The target is a nitroreductase family protein from Muribaculaceae, possibly a single domain of it.

Target sequence: MSLGSKKRRPFTELFYDRDFEHPLSPKNRFGLALEMMRLAPSSTNSQPWRAVVADDTVHFYYKPLSKSSVLDCGIGICHFHETEKYQSHNGKFFKATCPPVSHESWKYLYSYKSNS

The binder is a nanobody of 126 residues, numbered sequentially along the chain rather than by an antibody scheme.

Starting design: QVQLVESGGGPVEAGGSLRLSCAASGRTSSIDIMAWFRQAPGKEREFLSVLVWETGVTSIADSVKGRFTMSRDPAKITVYLQMNGLKPEDTAVYYCAAGSPRGISPSSFVPGLDDWGQGTQVTVSS

Predicted complex (target, then binder):
């Protein structure tokens, strides 16, 4: 019997290292913040958030499953950001002029660069 | 519903060590995270550490980093708080909590901690 009230997608299906071909380890420096994102609520438990970590930067994407997917991803990013702030990890959001890593269907939203 | 039972508290001399345990039972399928808090007399409850059950990922509050370590035993649905280098200011009731994150309330970092243990007293003498 699994723990938790609803089925959650594994960490490695949502978060990636450098590109979308390499799953991210949960032991990465952003691991706790991304876990809190993974466990965030979403409409119909759709879990549309995706991310690529490159060094000290996280690039956020969403899977466009419905018109609420961008809002759900925003909620997930809030969980990520509150977790970073809790850990005294000060960082800055920015939006790159083009997606840092290309994906056929997942939409780039924002990036977060840690101040270390 | 989930029952949480802390143990391992007690008196200890400054510089000493204690290991707290929190065993979970009941409807444990609702547990995504487990956490430790403490509350000293006259103070607000203070967050100490959190563990994500599925992956074992943990974080420790800066105030106790380097002295306290959180871990788990998956076979027993139990988490531990190893406390080293104890100081008189660590004197408090220590609480275990479990639940799932929910909402985006800015007033709570680890929202959705619905189940709490009774607490175990740690008293550090100088």
């Amino acid at each position: 019997m699994s723990l938790g009230s609803k089925k959650r997608r594994p960490f490695t299906e949502l978060f990636y290292d450098r590109d979308f071909e390499h799953p991210l380890s949960p032991k990465n420096r952003f691991g706790l913040a991304l876990e809190m994102m993974r466990l965030a609520p979403s409409s119909t438990n759709s879990q549309p958030w995706r991310a690529v970590v490159a060094d000290d930067t996280v690039h956020f994407y969403y899977k466009p499953l419905s018109k609420s997917s961008v809002l759900d991803c925003g909620i997930g990013i809030c969980h990520f950001h509150e977790t970073e702030k809790y850990q005294s990890h000060n960082g800055k959001f920015f939006k790159a002029t083009c997606p840092p890593v290309s994906h056929e269907s997942w939409k780039y939203l924002y990036s977060y660069k840690s101040n270390s | 519903q989930v029952q949480l039972v802390e143990s391992g508290g007690g008196p200890v001399e400054a510089g000493g060590s204690l290991r707290l345990s929190c065993a979970a039972s009941g409807r444990t399928s609702s547990i995504d995270i487990m956490a430790w808090f403490r509350q000293a007399p006259g103070k607000e409850r203070e967050f100490l550490s959190v563990l994500v059950w599925e992956t074992g990922v943990t974080s420790i509050a800066d105030s106790v980093k380097g002295r306290f370590t959180m871990s788990r035993d998956p076979a027993k649905i139990t988490v531990y708080l190893q406390m080293n280098g104890l100081k008189p200011e660590d004197t408090a009731v220590y609480y275990c909590a479990a639940g799932s994150p929910r909402g985006i309330s800015p007033s709570s970092f680890v929202p959705g901690l619905d189940d709490w243990g009774q607490g175990t007293q740690v008293t550090v003498s100088s």

The site on the target takes in helical residues from Gly31 to Leu39 and from Ile75 to Gln87, along with the N-terminal segment and the loop residues Pro26 and Pro41. All structures and binding changes here come from a prediction model's assessment of each variant, not from measurement.

Each design alters the template, meaning the best design so far, and is compared with it. Changes always refer to the binder. The first template is the starting design, which the model cannot place on the target with confidence.

What does p.Val50Trp + p.Thr55Trp do?

The design ranks worse and is dropped. Two small CDR2 side chains become bulky aromatic ones, but neither template nor variant has a reliable pose, so no contacts can explain the result.

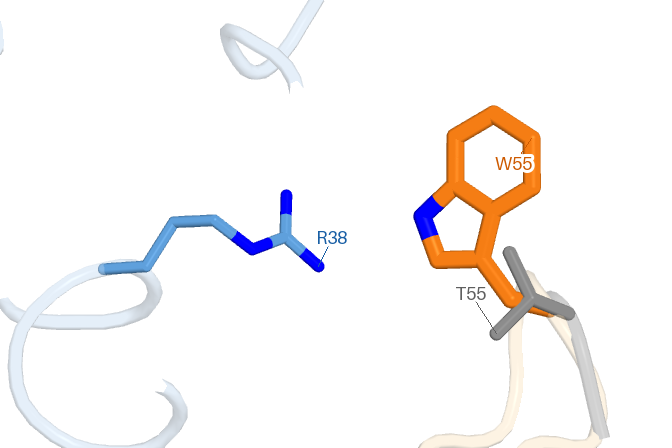
The p.Thr55Trp change near target Arg38, with the old binder laid onto the new pose, the old side chain in gray, the new in orange and target residues in blue. These views use one predicted model apiece and draw its polar contacts as dashes; the text follows the consensus of the predictions, so the two can differ.

How does p.Ile33Leu + p.Arg102Phe fare?

This pair is predicted to weaken binding. It moves a side-chain branch in CDR1 and trades a positive charge in CDR3 for a hydrophobic ring. The placement stays uncertain, and the template stands.

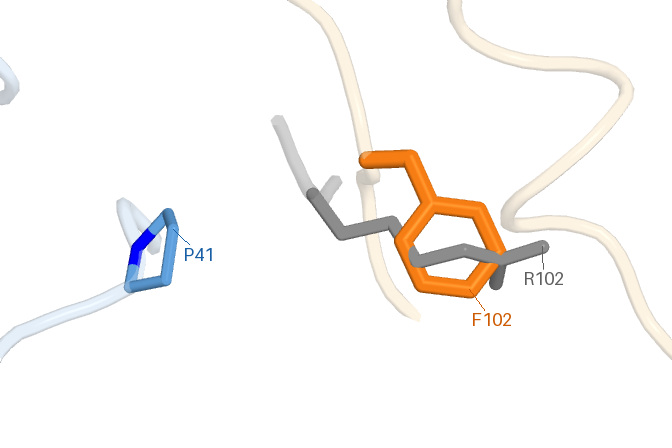
The p.Arg102Phe change with target Pro41.

And p.Thr55Asn + p.Pro101Thr?

It ranks below the template. Position 55 stays polar, while CDR3 loses a proline that restricts its backbone. With no dependable pose, the cause is unclear.

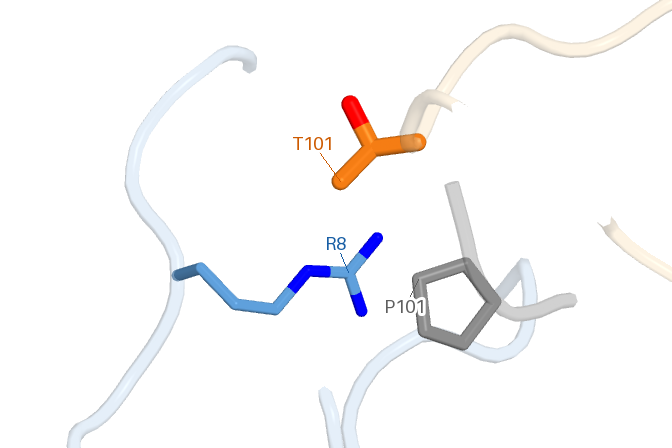
The p.Pro101Thr change near target Arg8, with the old binder laid onto the new pose.

What about p.Thr55Asn + p.Pro101Tyr?

Again the ranking is worse. An aromatic ring at 101 does not settle the pose either. Because this design and the previous one both carry Asn55, the proline's own role cannot be separated out.

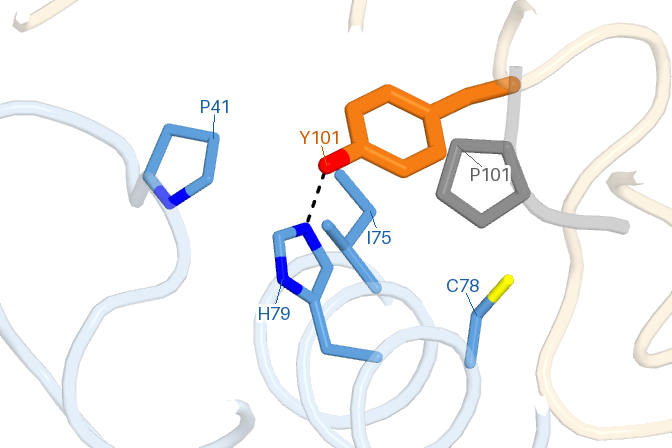
The p.Pro101Tyr change with target Pro41, Ile75, Cys78 and His79, the old binder laid onto the new pose.

What follows from p.Ser30Thr + p.Arg102Lys?

The design ranks better and becomes the template. The nanobody now has a credible pose, in which Thr30 in CDR1 grazes target Ser5 and Lys6, and Lys102 in CDR3 brushes target Pro41. Both changes are conservative, one adding a methyl group and the other keeping a positive charge. Such light contacts hardly explain the gain, and neither change can be credited alone.

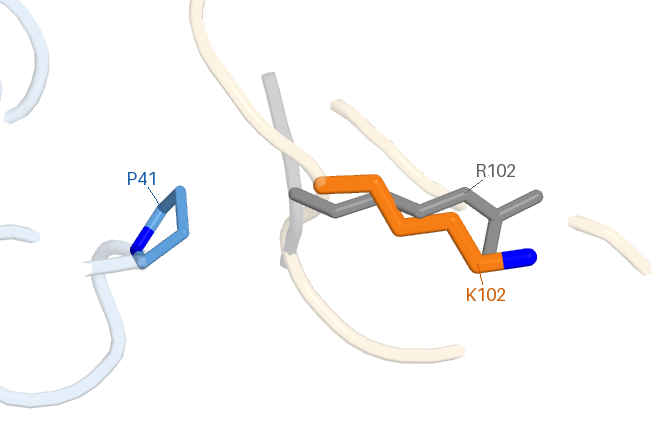
The p.Arg102Lys change with target Pro41.

How does p.Asp32Leu + p.Val57Ile compare?

Predicted binding weakens, and the pair is set aside. In the template, the binder's Asp32 hydrogen-bonds to target Ser5, forms a salt bridge with Lys6 and rests against Leu39. Val57 in CDR2 lies against target Pro26, Leu32 and Glu35. The variant has no trustworthy pose. Leucine cannot supply aspartate's charge or side-chain hydrogen bonds, and isoleucine may crowd the space that valine fills, so either could be responsible.

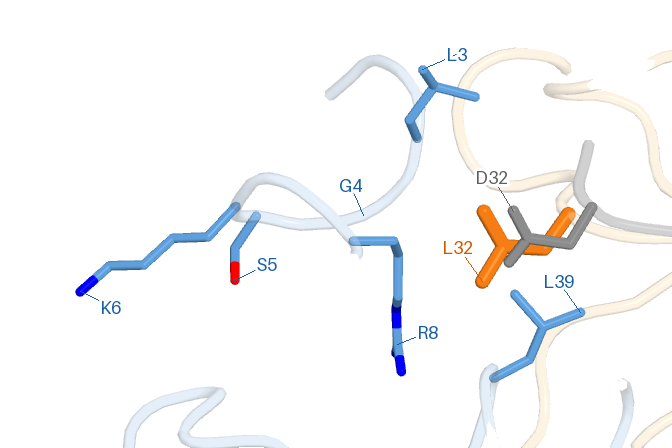
The p.Asp32Leu change with target residues including Ser5, Lys6 and Leu39.

What is the effect of p.Thr58Ser + p.Ser105Lys?

Binding is predicted to strengthen, and both changes join the template. Neither position 58 in CDR2 nor 105 in CDR3 touches the target consistently, before or after. The new contact lies elsewhere, between the binder's Phe109 and target Leu32. That suggests an indirect effect on how the loops sit.

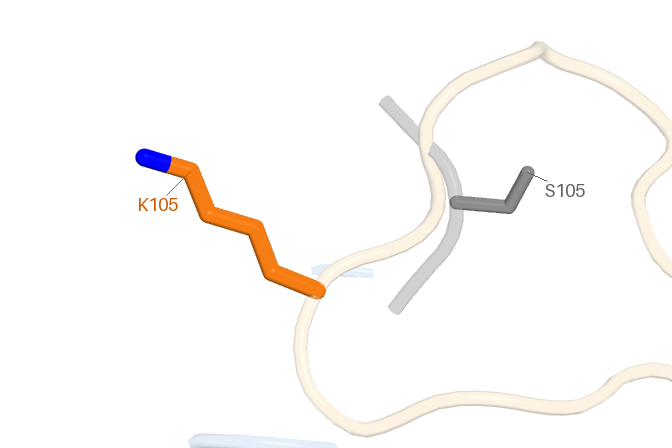
The p.Ser105Lys change, with the old binder laid onto the new pose and no target residue near enough to draw.

Where does p.Val50Ile + p.Val57Phe land?

It ranks far worse, so both valines stay. In the template, Val50 meets target Leu32 and Met36, while Val57 sits against Pro26, Leu32 and Glu35. Both replacements are hydrophobic but larger, and the model can no longer place the binder reliably. A plausible reading is that CDR2 already fits closely against this helix, with little room to spare.

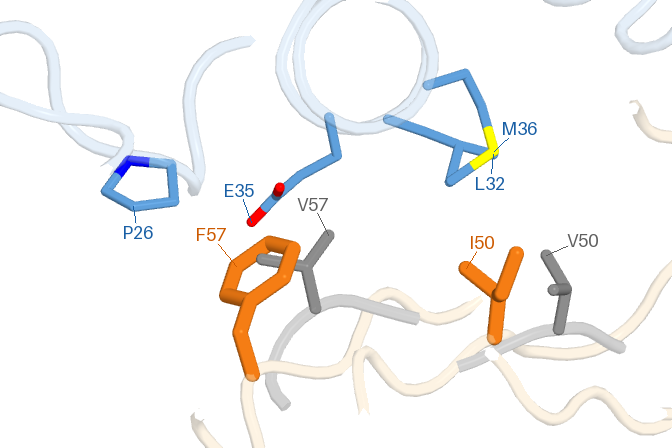
The p.Val50Ile and p.Val57Phe changes with target Pro26, Leu32, Glu35 and Met36.

What happens with p.Thr30Ser + p.Asp32Ala?

Predicted binding falls sharply, the pose becomes uncertain, and the template is kept. In this template Thr30 has no consistent contact, and Asp32 lies against target Leu39. Alanine shortens that side chain and, like the earlier leucine, removes its carboxylate, which may matter beside the target's polar N-terminal segment. The design also undoes part of an earlier gain at position 30, so the cause remains open.

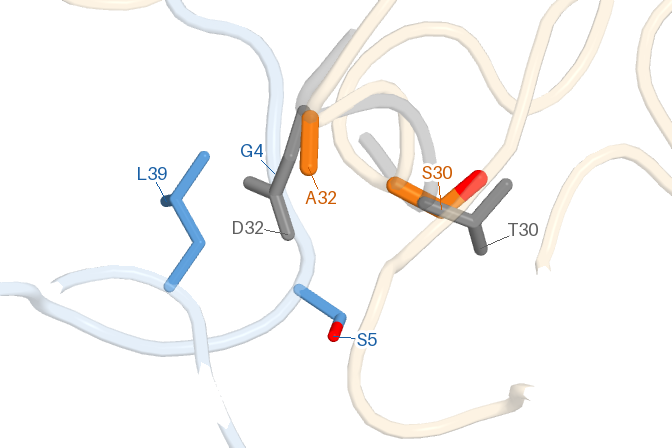
The p.Thr30Ser and p.Asp32Ala changes with target Gly4, Ser5 and Leu39, the variant laid onto the earlier design's pose.

How about p.Pro101Ala + p.Phe109Tyr?

This CDR3 pair ranks far worse and is discarded. In the template, Pro101 rests on target Leu39, and Phe109 nestles among Leu32, Thr83 and Tyr86. The variant has no dependable pose. Alanine may loosen the loop, while tyrosine may push a hydroxyl into a largely nonpolar spot.

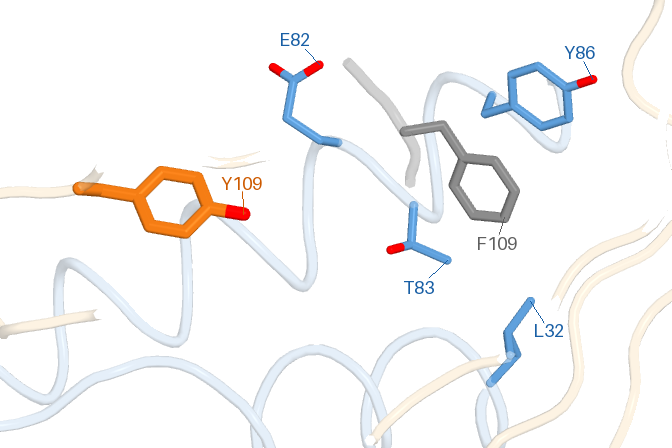
The p.Phe109Tyr change with target Leu32, Glu82, Thr83 and Tyr86, the variant laid onto the earlier design's pose.

What comes of p.Thr28Phe + p.Ser108Ala?

The ranking is about level, and the template stays as it is. Position 28 in CDR1 makes no consistent contact as either residue. In CDR3, Ser108 only skims target Glu82, whereas Ala108 settles against Glu82 and Thr83. Meanwhile the binder's Phe109 loses its contacts with target Leu32 and Thr83, so gains and losses may cancel.

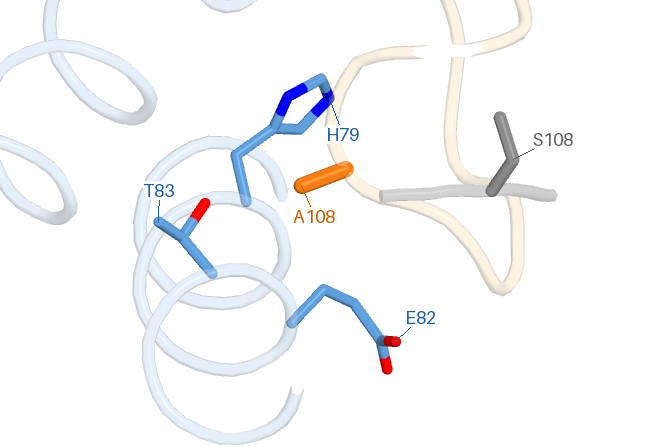
The p.Ser108Ala change with target His79, Glu82 and Thr83, the old binder laid onto the new pose.

What does p.Ile31Thr + p.Pro111Tyr bring?

The design ranks far better and takes over as the template. Ile31 in CDR1 has no consistent contact, but Thr31 lies against target Leu3 and forms a backbone-to-backbone hydrogen bond with Gly4. The binder's Thr28 and Met34 also close on Leu3. In CDR3, Pro111 lightly touches target His79, while Tyr111 has no regular partner. Nearby, Ser108 gains contact with target Tyr86, and Phe109 loses Leu32.

The smaller, more polar threonine may let the target's N-terminal segment lie along CDR1. The changes come together, though, and Tyr111 could contribute by reshaping CDR3.

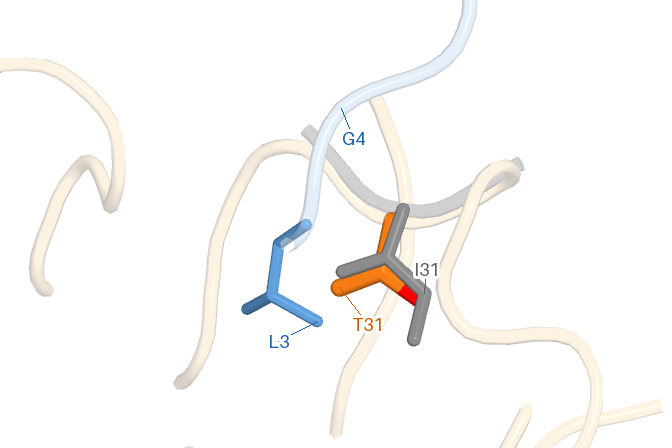
The p.Ile31Thr change with target Leu3 and Gly4.

How does p.Thr55Leu + p.Ile104Leu turn out?

It is predicted to weaken binding greatly and is not kept. In the template, Thr55 both hydrogen-bonds to target Glu35 and lies against it, and Ile104 in CDR3 contacts target Ile75. The variant lacks a reliable pose. Leu55 has no hydroxyl to offer the glutamate, a likely cost, although the altered branching at 104 may also count.

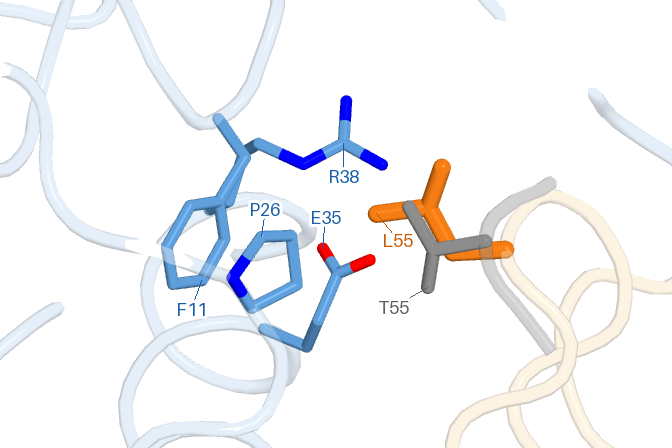
The p.Thr55Leu change with target Phe11, Pro26, Glu35 and Arg38.

And p.Met34Leu + p.Val57Glu?

The ranking is far worse, leaving the template in place. The binder's Met34 contacts target Leu3, and Val57 still sits against Pro26, Leu32 and Glu35. After the changes the placement is uncertain. Glutamate would put a negative charge beside Glu35 on an otherwise nonpolar patch, and branched leucine may not reach Leu3 as flexible methionine does. Isoleucine, phenylalanine and glutamate at 57 all appear in worse-ranked designs, which hints that both size and polarity matter there, though each has a companion change.

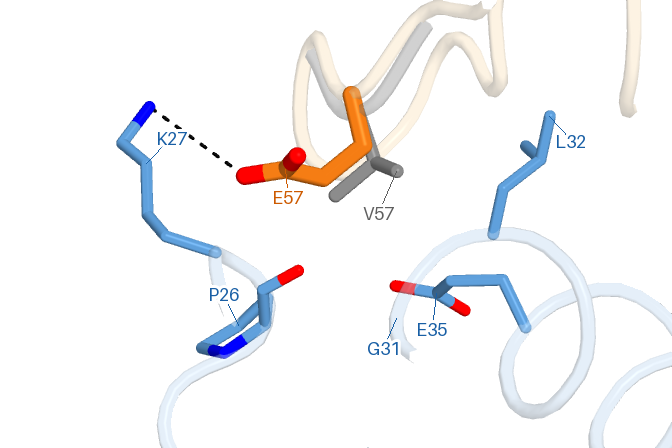
The p.Val57Glu change with target residues including Pro26, Leu32 and Glu35.

What does p.Ser29Leu + p.Ile104Trp do?

Predicted binding is much weaker, and the pair is dropped. Ser29 in CDR1 forms a backbone-to-backbone hydrogen bond with target Ser5, but Leu29 makes no consistent contact. Trp104 touches target Ile75, as Ile104 does. Elsewhere, the binder's Thr28 loses target Leu3, and Ser108 and Val110 lose Tyr86. Leucine has the same backbone groups as serine, so the missing bond suggests that the loop or the whole binder shifts to accommodate the added bulk.

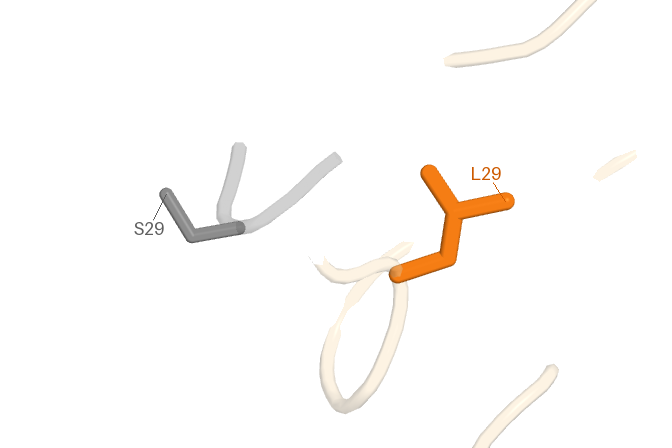
The p.Ser29Leu change, with the old binder laid onto the new pose and no target residue near enough to draw.

Which design is best overall?

It carries p.Ser30Thr + p.Ile31Thr + p.Thr58Ser + p.Arg102Lys + p.Ser105Lys + p.Pro111Tyr. It ranks far better than the start, and its interface is predicted with confidence.

Final design: QVQLVESGGGPVEAGGSLRLSCAASGRTSTTDIMAWFRQAPGKEREFLSVLVWETGVSSIADSVKGRFTMSRDPAKITVYLQMNGLKPEDTAVYYCAAGSPKGIKPSSFVYGLDDWGQGTQVTVSS

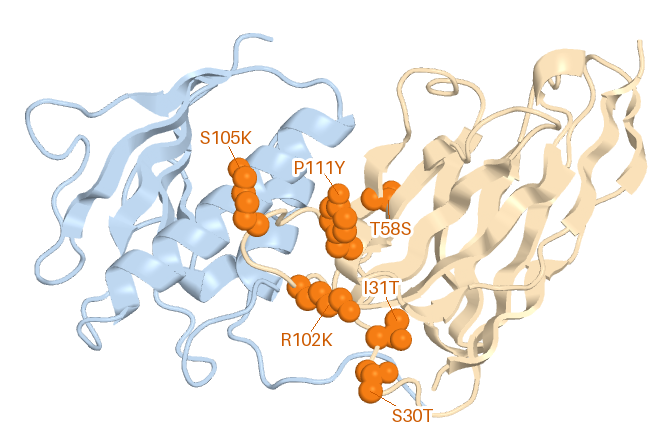
The whole final complex, with the target in pale blue, the binder in pale orange and side chains that differ from the start as orange spheres.

What does this target want from a binder?

The predictions favor a CDR1 that follows the target's N-terminal segment. Small polar Ser29 and Thr31 make backbone hydrogen bonds to target Ser5 and Gly4, and Asp32 bonds to the Ser5 backbone. Target Leu3 is surrounded by the binder's Thr28, Thr31, Met34, Trp53 and framework Ile77.

Against the helix bearing target Leu32, Met36 and Leu39, they favor compact hydrophobic residues: Ile33, Val50, Val52, Val57 and Pro101. That helix's charged residues take polar partners, with the binder's Thr55 hydrogen-bonding to Glu35 and Glu54 forming a salt bridge with Arg38.

The other helical stretch is met mainly by nonpolar side chains. The binder's Ile104 contacts target Ile75, Phe109 spans Met36, Thr83 and Tyr86, and Ser108, Val110 and framework Phe47 also meet Tyr86. Hydrogen bonds run from the Gly103 backbone to target His79 and from Ser59 to target Gln87.

The predictions disfavor extra bulk at binder positions 29, 50, 57 and 104, a negative charge at 57, a hydroxyl on Phe109, and the loss of Asp32, Thr55 or Pro101. Since every design changes a pair of residues, these cautions are inferences about each position.